# Mutating a minibinder against a CinA C-terminal domain protein

The target, a CinA C-terminal domain-containing protein from Robiginitomaculaceae (possibly just one domain of it): MSQNMLAEIFSLSAKLLKTATEQGQTIATAESCTGGLIGAAITSAPGSSTAFRGGIIAYHNDIKIEQLAVDPAIIAEFGAVSGPVAEQMASGCLNKLGVDIAVSVTGVAGPGGGSAEKPVGTVWMGVATRQGVYSAKHFFDGMDRNKVRDHTCLAALKALLAELDQTS

The 77-residue starting binder: MDELEELREAIRKRKNVSLEELTYEPDRQRLKVKVSKDPSDKDDDGRRIVIEQRPVGDESPSELVRRAAKVLLRLLQ

Predicted structure:
């Protein structure tokens, strides 16, 4: 991770927690390809337990199904790296951890595991609130495994902040 | 629609960003956005971001674009 990216991640984490705490909002994460990087970034800020409730590392599909209530039929139809799965991961996380906002990520960090339809650098992100859930696909073209994971972390922090800017 | 044009102009004001696609596809209920960042930024050479979003609940196309704009513009900061 570059020095500039690390500083941006820590700055965003501090802002996220300050904003969430001021609004009385709680957040949680459901991570696959990032392996816990988003939770680690959030908890790097002092006082994180006020707003951050926790996260689930759903690396294998069974964890997505069992802990996040992801429908196995949706995984079979669309694959684990998909909009529908990212949405269900985020909704499952929101409900299971009882938070106001949940973010999920599922993707192909590489160097293997890509296909023509879902090349290395494909990451689906889900965001769930009590108002509903949406997903977005990011494509981090030309990035190695570490950069895909780091940029996914950055995108997730920005998405959480954007949701806090919309609440109340 | 006006919200799509507002988003287009907001993206175009960003230095270091080129807008490659901004399309709402009504038959697929899908907003697509493709942007690339300036290749001269040596710390951020993974430069294409493609975002595809669908409506939440009963969200109208205008509501989708407004919600997506907030997320995208923050991602481009």
């Amino acid at each position: 991770m570059s020095q500039n990216m690390l500083a941006e991640i820590f700055s965003l984490s501090a802002k996220l927690l300050k904003t969430a705490t001021e609004q009385g909002q709680t957040i949680a994460t459901a991570e696959s390809c990032t392996g816990g990087l988003i939770g680690a970034a959030i908890t790097s800020a002092p006082g994180s337990s006020t707003a951050f409730r926790g996260g689930i590392i759903a690396y294998h599909n069974d964890i997505k199904i069992e802990q996040l209530a992801v429908d196995p039929a949706i995984i079979a139809e669309f694959g684990a790296v998909s909009g529908p799965v990212a949405e269900q991961m985020a909704s499952g996380c929101l409900n299971k951890l009882g938070v106001d906002i949940a973010v999920s990520v599922t993707g192909v960090a590489g160097p293997g595991g890509g296909s023509a339809e879902k090349p290395v650098g494909t990451v689906w992100m889900g965001v769930a609130t009590r108002q509903g859930v949406y997903s977005a696909k990011h494509f981090f073209d030309g990035m190695d495994r570490n950069k895909v994971r780091d940029h996914t972390c950055l995108a997730a922090l920005k998405a959480l902040l954007a949701e806090l800017d919309q609440t109340s | 629609m006006d919200e799509l044009e507002e988003l287009r102009e907001a993206i175009r004001k960003r230095k270091n960003v080129s807008l490659e696609e901004l399309t709402y596809e009504p038959d697929r209920q899908r907003l697509k956005v493709k942007v690339s960042k300036d290749p001269s930024d040596k710390d951020d050479d993974g430069r294409r971001i493609v975002i595809e979003q669908r409506p939440v609940g009963d969200e109208s196309p205008s509501e989708l674009v407004r919600r997506a704009a907030k997320v995208l513009l923050r991602l481009l900061q």

The site is a target strand, roughly Y134 to F139, and the neighbouring helix carrying A155, K158, A162 and D165. The binder initially lays its third strand along the former and its second helix against the latter. All structures and effects on binding here are computed, not measured.

## I49K/E52N/R67F/V71A

Introduced into the starting design, I49K/E52N/R67F/V71A produces a predicted loss in binding. Binder E52 had a salt bridge to target K137, and R67 rested on Y134 and Q166, while I49 and V71 made only glancing contact. Losing the charge pair may matter, but the mutant has no reliable pose to check.

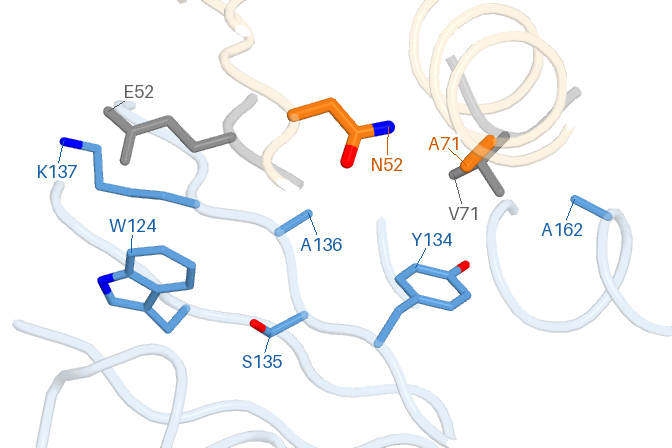
E52N and V71A on the earlier pose near target Y134, K137 and A162, with old side chains gray, new ones orange and target residues blue. The close-ups each come from a single predicted structure, whose polar contacts are dashed; the text goes by what most predictions agree on, which may be fewer bonds.

## D44G/R54I/R67A/L75F

Consider D44G/R54I/R67A/L75F, which tends to worsen predicted binding. Isoleucine cannot keep binder R54's salt bridge to target E87, alanine shortens the reach of position 67, and phenylalanine adds bulk where L75 met target H138, A155 and K158. With the placement uncertain, any could be responsible.

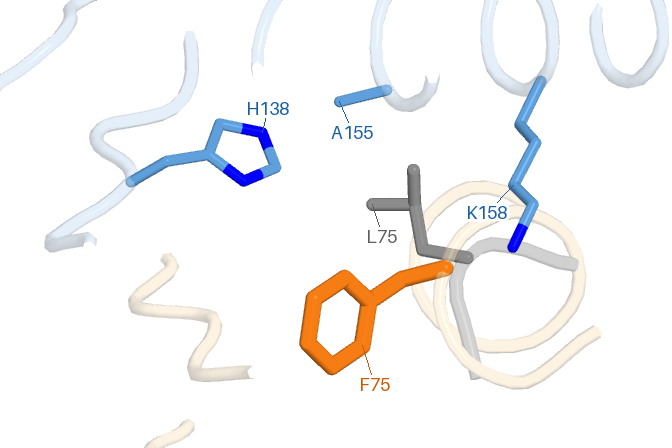
L75F laid onto the earlier pose, by target H138, A155 and K158.

## V17A/V50E/I51V

Should the binder carry V17A/V50E/I51V, its predicted affinity will hold steady. Binder position 17 is off the interface. V51 loses I51's backbone hydrogen bond to target K137, but binder E52 takes it over and E50 pairs with target F139. The strand seems to compensate by rearranging.

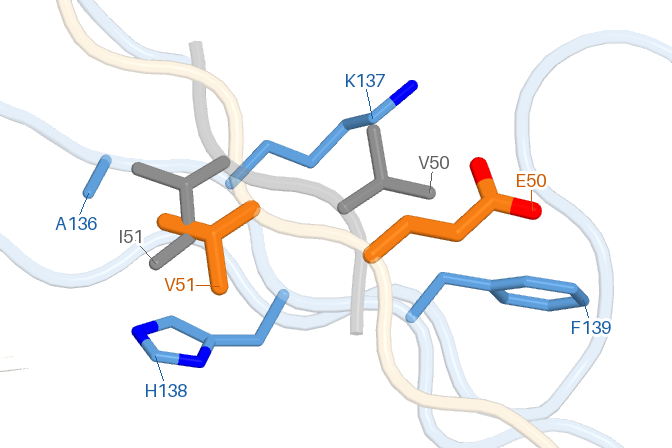
V50E and I51V along target A136 to F139.

## D43E/R47Q/R74Y/L75R

The predicted binding call for D43E/R47Q/R74Y/L75R is no change. Binder positions 43 and 47 hardly engage the target. On the binder's helix, Y74 trades a salt bridge with target D165 for a hydrogen bond, while R75 keeps target A155 and K158 but loses H138. Arginine's long aliphatic stem may partly stand in for leucine.

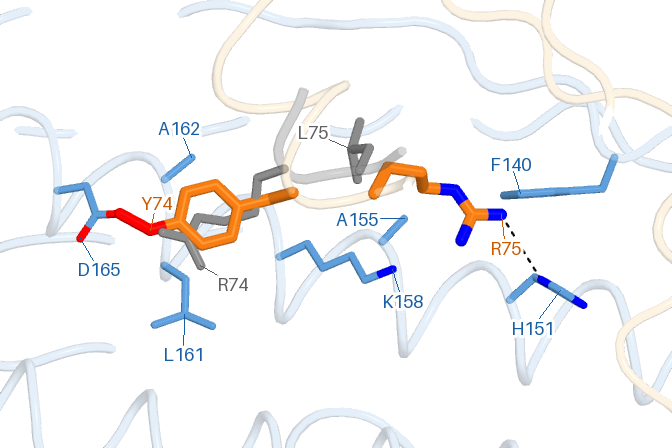
R74Y and L75R near target A155, K158, L161, A162 and D165.

## G46P/R67G/L75P/Q77R

The G46P/R67G/L75P/Q77R mutant's predicted affinity decreases, and it cannot be placed with confidence. Binder G46 and Q77 only grazed the target, but R67 and L75 were helical contact residues. Glycine and proline both tend to destabilize helices, a plausible cause.

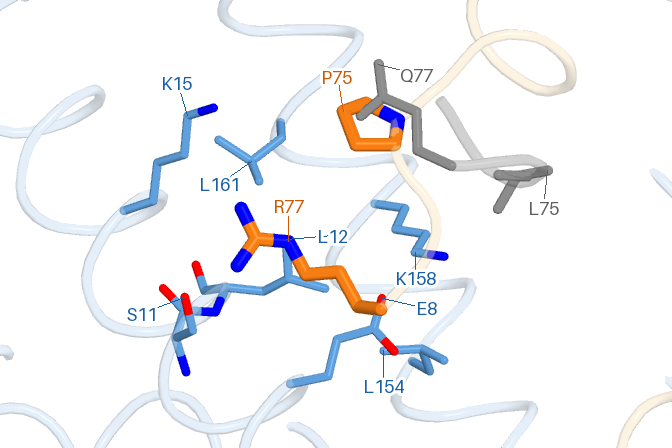
L75P and Q77R laid onto the earlier pose, near target K15, L154, K158 and L161.

## R74H

Introduced into the running best, still the starting design, R74H produces no net change in predicted binding. Binder R74 paired with target D165 but also sat near the positive K15. Histidine hydrogen-bonds to D165 and lies against L161 and A162. Lost attraction and relieved repulsion may roughly cancel.

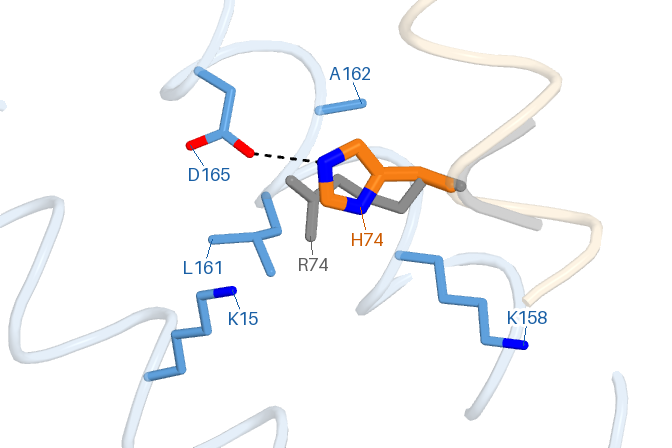
R74H among target K15, K158, L161, A162 and D165.

## E52F/R67H/K70I

Consider E52F/R67H/K70I, which greatly improves predicted binding and becomes the running best. On the binder's strand, F52 gives up the salt bridge to target K137 and settles against Y134. On its helix, H67 hydrogen-bonds to target E163 and Q166, and I70 adds contact with A162.

The pose shifts too: binder R47 and R48 engage target D141 and F140 respectively, while Q53 and V56 leave Y134. Covering Y134 and A162 with nonpolar side chains probably helps, though no mutation is isolated.

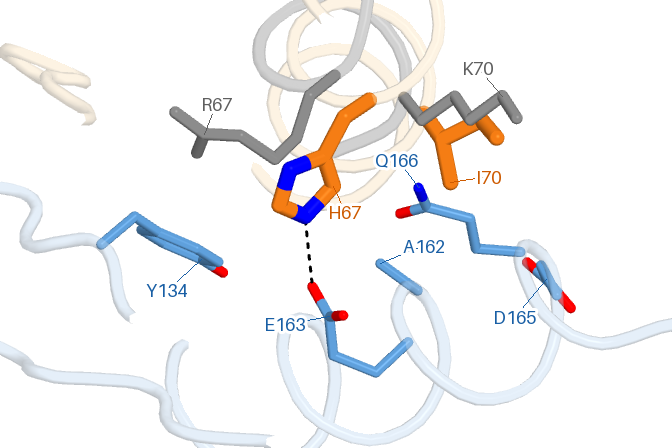
R67H and K70I facing target Y134, A162, E163, D165 and Q166.

## D45F/P55K/L75P/Q77M

Should the binder carry D45F/P55K/L75P/Q77M, its predicted affinity will fall sharply, leaving no dependable pose. Binder D45 had a salt bridge to target K147 and a hydrogen bond to H151, and phenylalanine can supply neither. Proline also replaces the helical L75, which nestled against target M125, H138 and A155. Both are reasonable suspects.

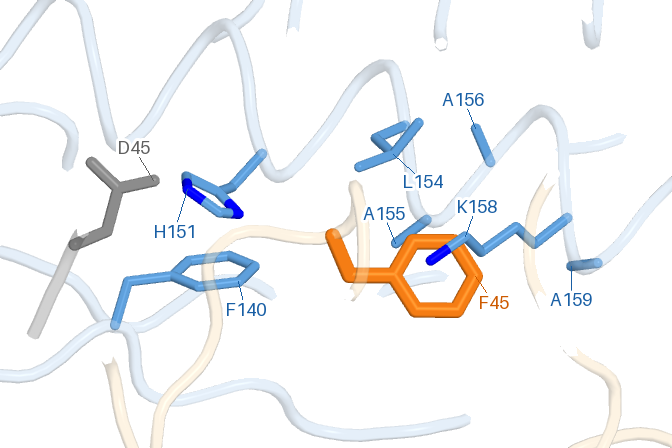
D45F laid onto the earlier pose, with target F140, H151, L154 and A155 among the residues drawn.

## I49A/I51A/L75F/Q77E

The predicted binding call for I49A/I51A/L75F/Q77E is a large loss. The binder's two new alanines keep their backbone bonds to target F139 and K137 but lose side-chain packing there, and E77 drops the hydrogen bond to target K158. F75 actually touches more of the target, adding K158 and A159. Backbone pairing and a bigger residue at 75 apparently cannot offset what is removed.

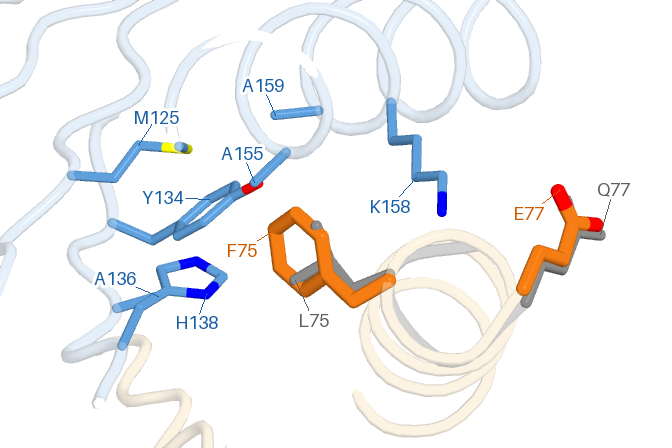
L75F and Q77E near target M125, H138, A155, K158 and A159.

## I51V/R66E/H67R/R74H

The I51V/R66E/H67R/R74H mutant's predicted affinity increases, making it the running best. Binder V51 now lies on target Y134 instead of K137, and the strand slips so that R48 takes over I49's pairing with target F139. Binder E66 makes no lasting contact, and the restored R67 holds target Q166 but lets go of Y134 and E163. H74 again hydrogen-bonds to target D165 without the repulsion from K15. R74H was neutral alone, so any benefit from it presumably depends on context.

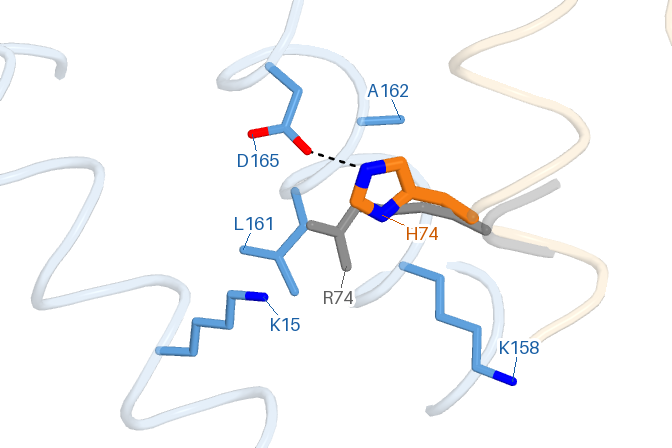
R74H beside target K15, K158, L161, A162 and D165.

## R48L/Q53L/R54V/V56L

Introduced into the running best, R48L/Q53L/R54V/V56L produces a large predicted loss in binding. Binder R48 paired with target F139, Q53 touched Y134, R54 bridged to E87 and V56 touched Q131. The new pose is too uncertain to interpret, but this is the second mutant to lose the E87 salt bridge and fare worse.

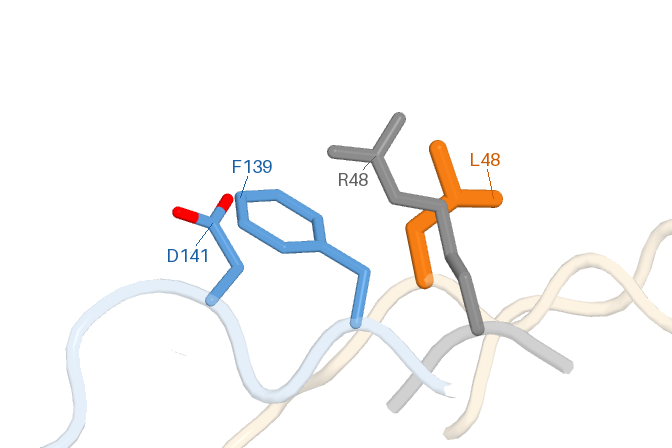
R48L next to target F139 and D141.

## Q53M

Consider Q53M, which improves predicted binding and is carried forward. Both the old and new binder side chains lie against target Y134, so the contact partner is unchanged. Methionine's flexible, nonpolar chain likely suits the aromatic ring better than glutamine's amide.

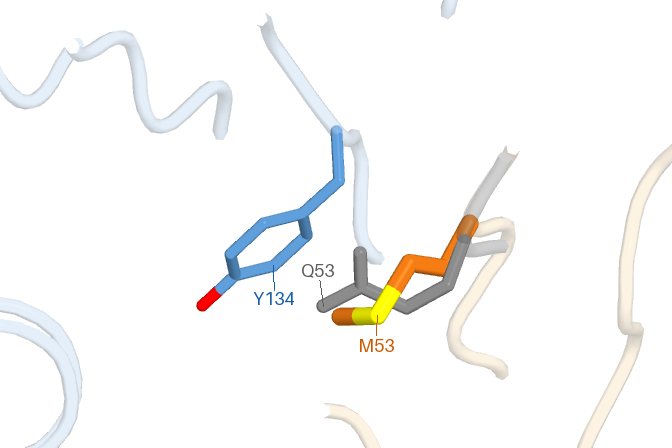
Q53M against target Y134.

## L4K/L7I/V50E

Should the binder carry L4K/L7I/V50E, its predicted affinity will fall. Binder E50 keeps the backbone bond to target K137 and adds packing there, while positions 4 and 7 sit away from the target in the first helix. The contacts don't explain the loss; a disturbed binder fold is one possibility.

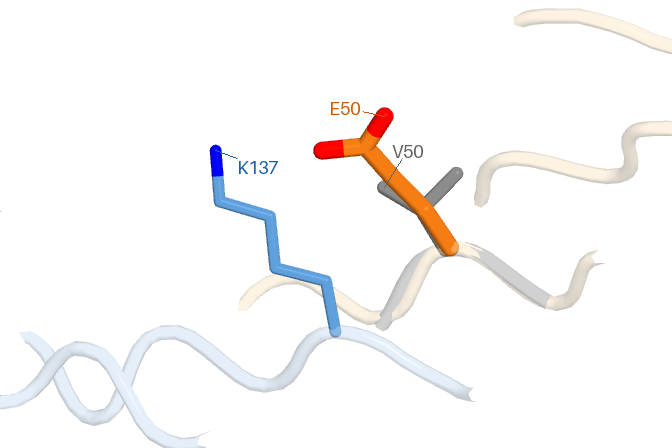
V50E beside target K137.

## R48Q

The predicted binding call for R48Q is no change, so it is not kept. Glutamine preserves both the backbone bond and the packing with target F139, and binder R47 picks up a hydrogen bond to target H151. Position 48 appears not to need its charge.

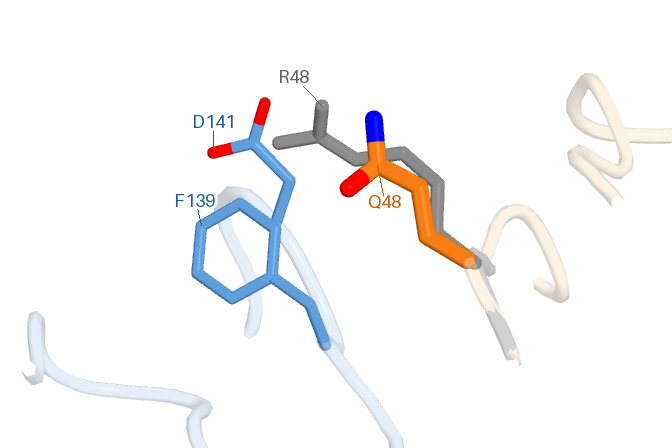
R48Q near target F139 and D141.

## R47E/R67Q/L75M

The R47E/R67Q/L75M mutant's predicted affinity decreases steeply, with no trustworthy pose. Binder R47 lay on target F140 near the positive K158, so reversing its charge might have seemed helpful. But the mutant also alters R67, which held target Q166, and L75, which fitted among M125, H138, A155 and A159. Their effects cannot be separated.

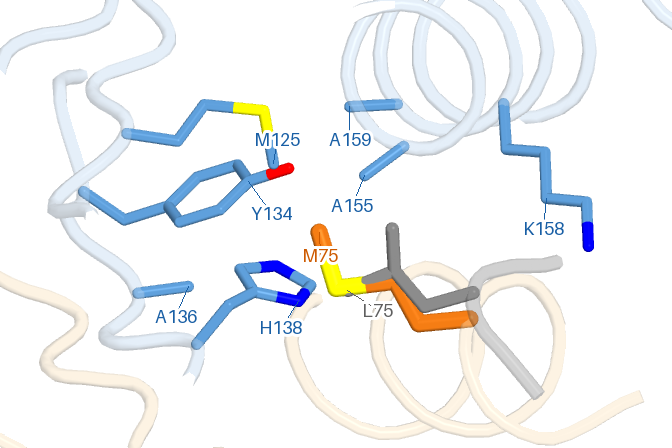
L75M among target M125, H138, A155 and A159.

## The overall best design

The best design is the Q53M mutant, which carries I51V/E52F/Q53M/R66E/K70I/R74H relative to the start. It has a confidently modelled interface and far better predicted binding.

Its sequence: MDELEELREAIRKRKNVSLEELTYEPDRQRLKVKVSKDPSDKDDDGRRIVVFMRPVGDESPSELVERAAIVLLHLLQ

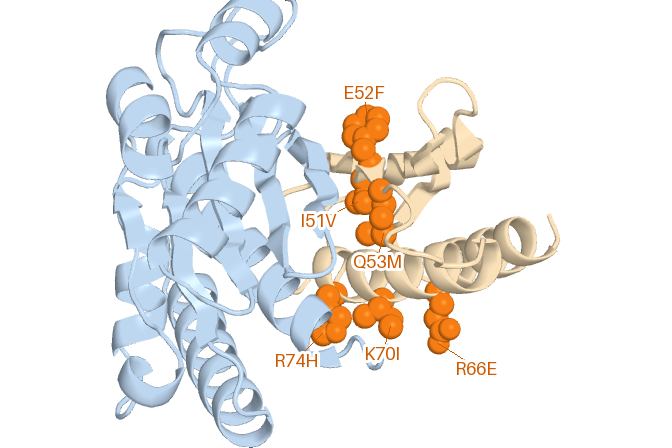
The final complex, with the target pale blue, the binder pale orange and the changed side chains as orange spheres.

## What this target wants

The predictions favor a binder strand whose positions 48, 50 and 52 pair through the backbone with target F139, K137 and S135. Nonpolar side chains dress that strand: I49 on target H138, F52 on W124, and V51 and M53 on Y134. Methionine at 53 is the only individually demonstrated predicted gain.

On the binder's helix, they favor nonpolar V71 on target Y134, I70 on A162, and leucine at 75 among M125, H138, A155 and A159. Position 74 accepts a hydrogen-bond donor for target D165, and position 67 suits arginine or histidine reaching Q166. At the edges, the best design retains two salt bridges, binder D45 to target K147 and binder R54 to target E87.

The predictions argue against removing those bridges, trimming 49 and 51 to alanine, or putting proline or glycine in the contact helix, though each warning comes from mutants with several changes.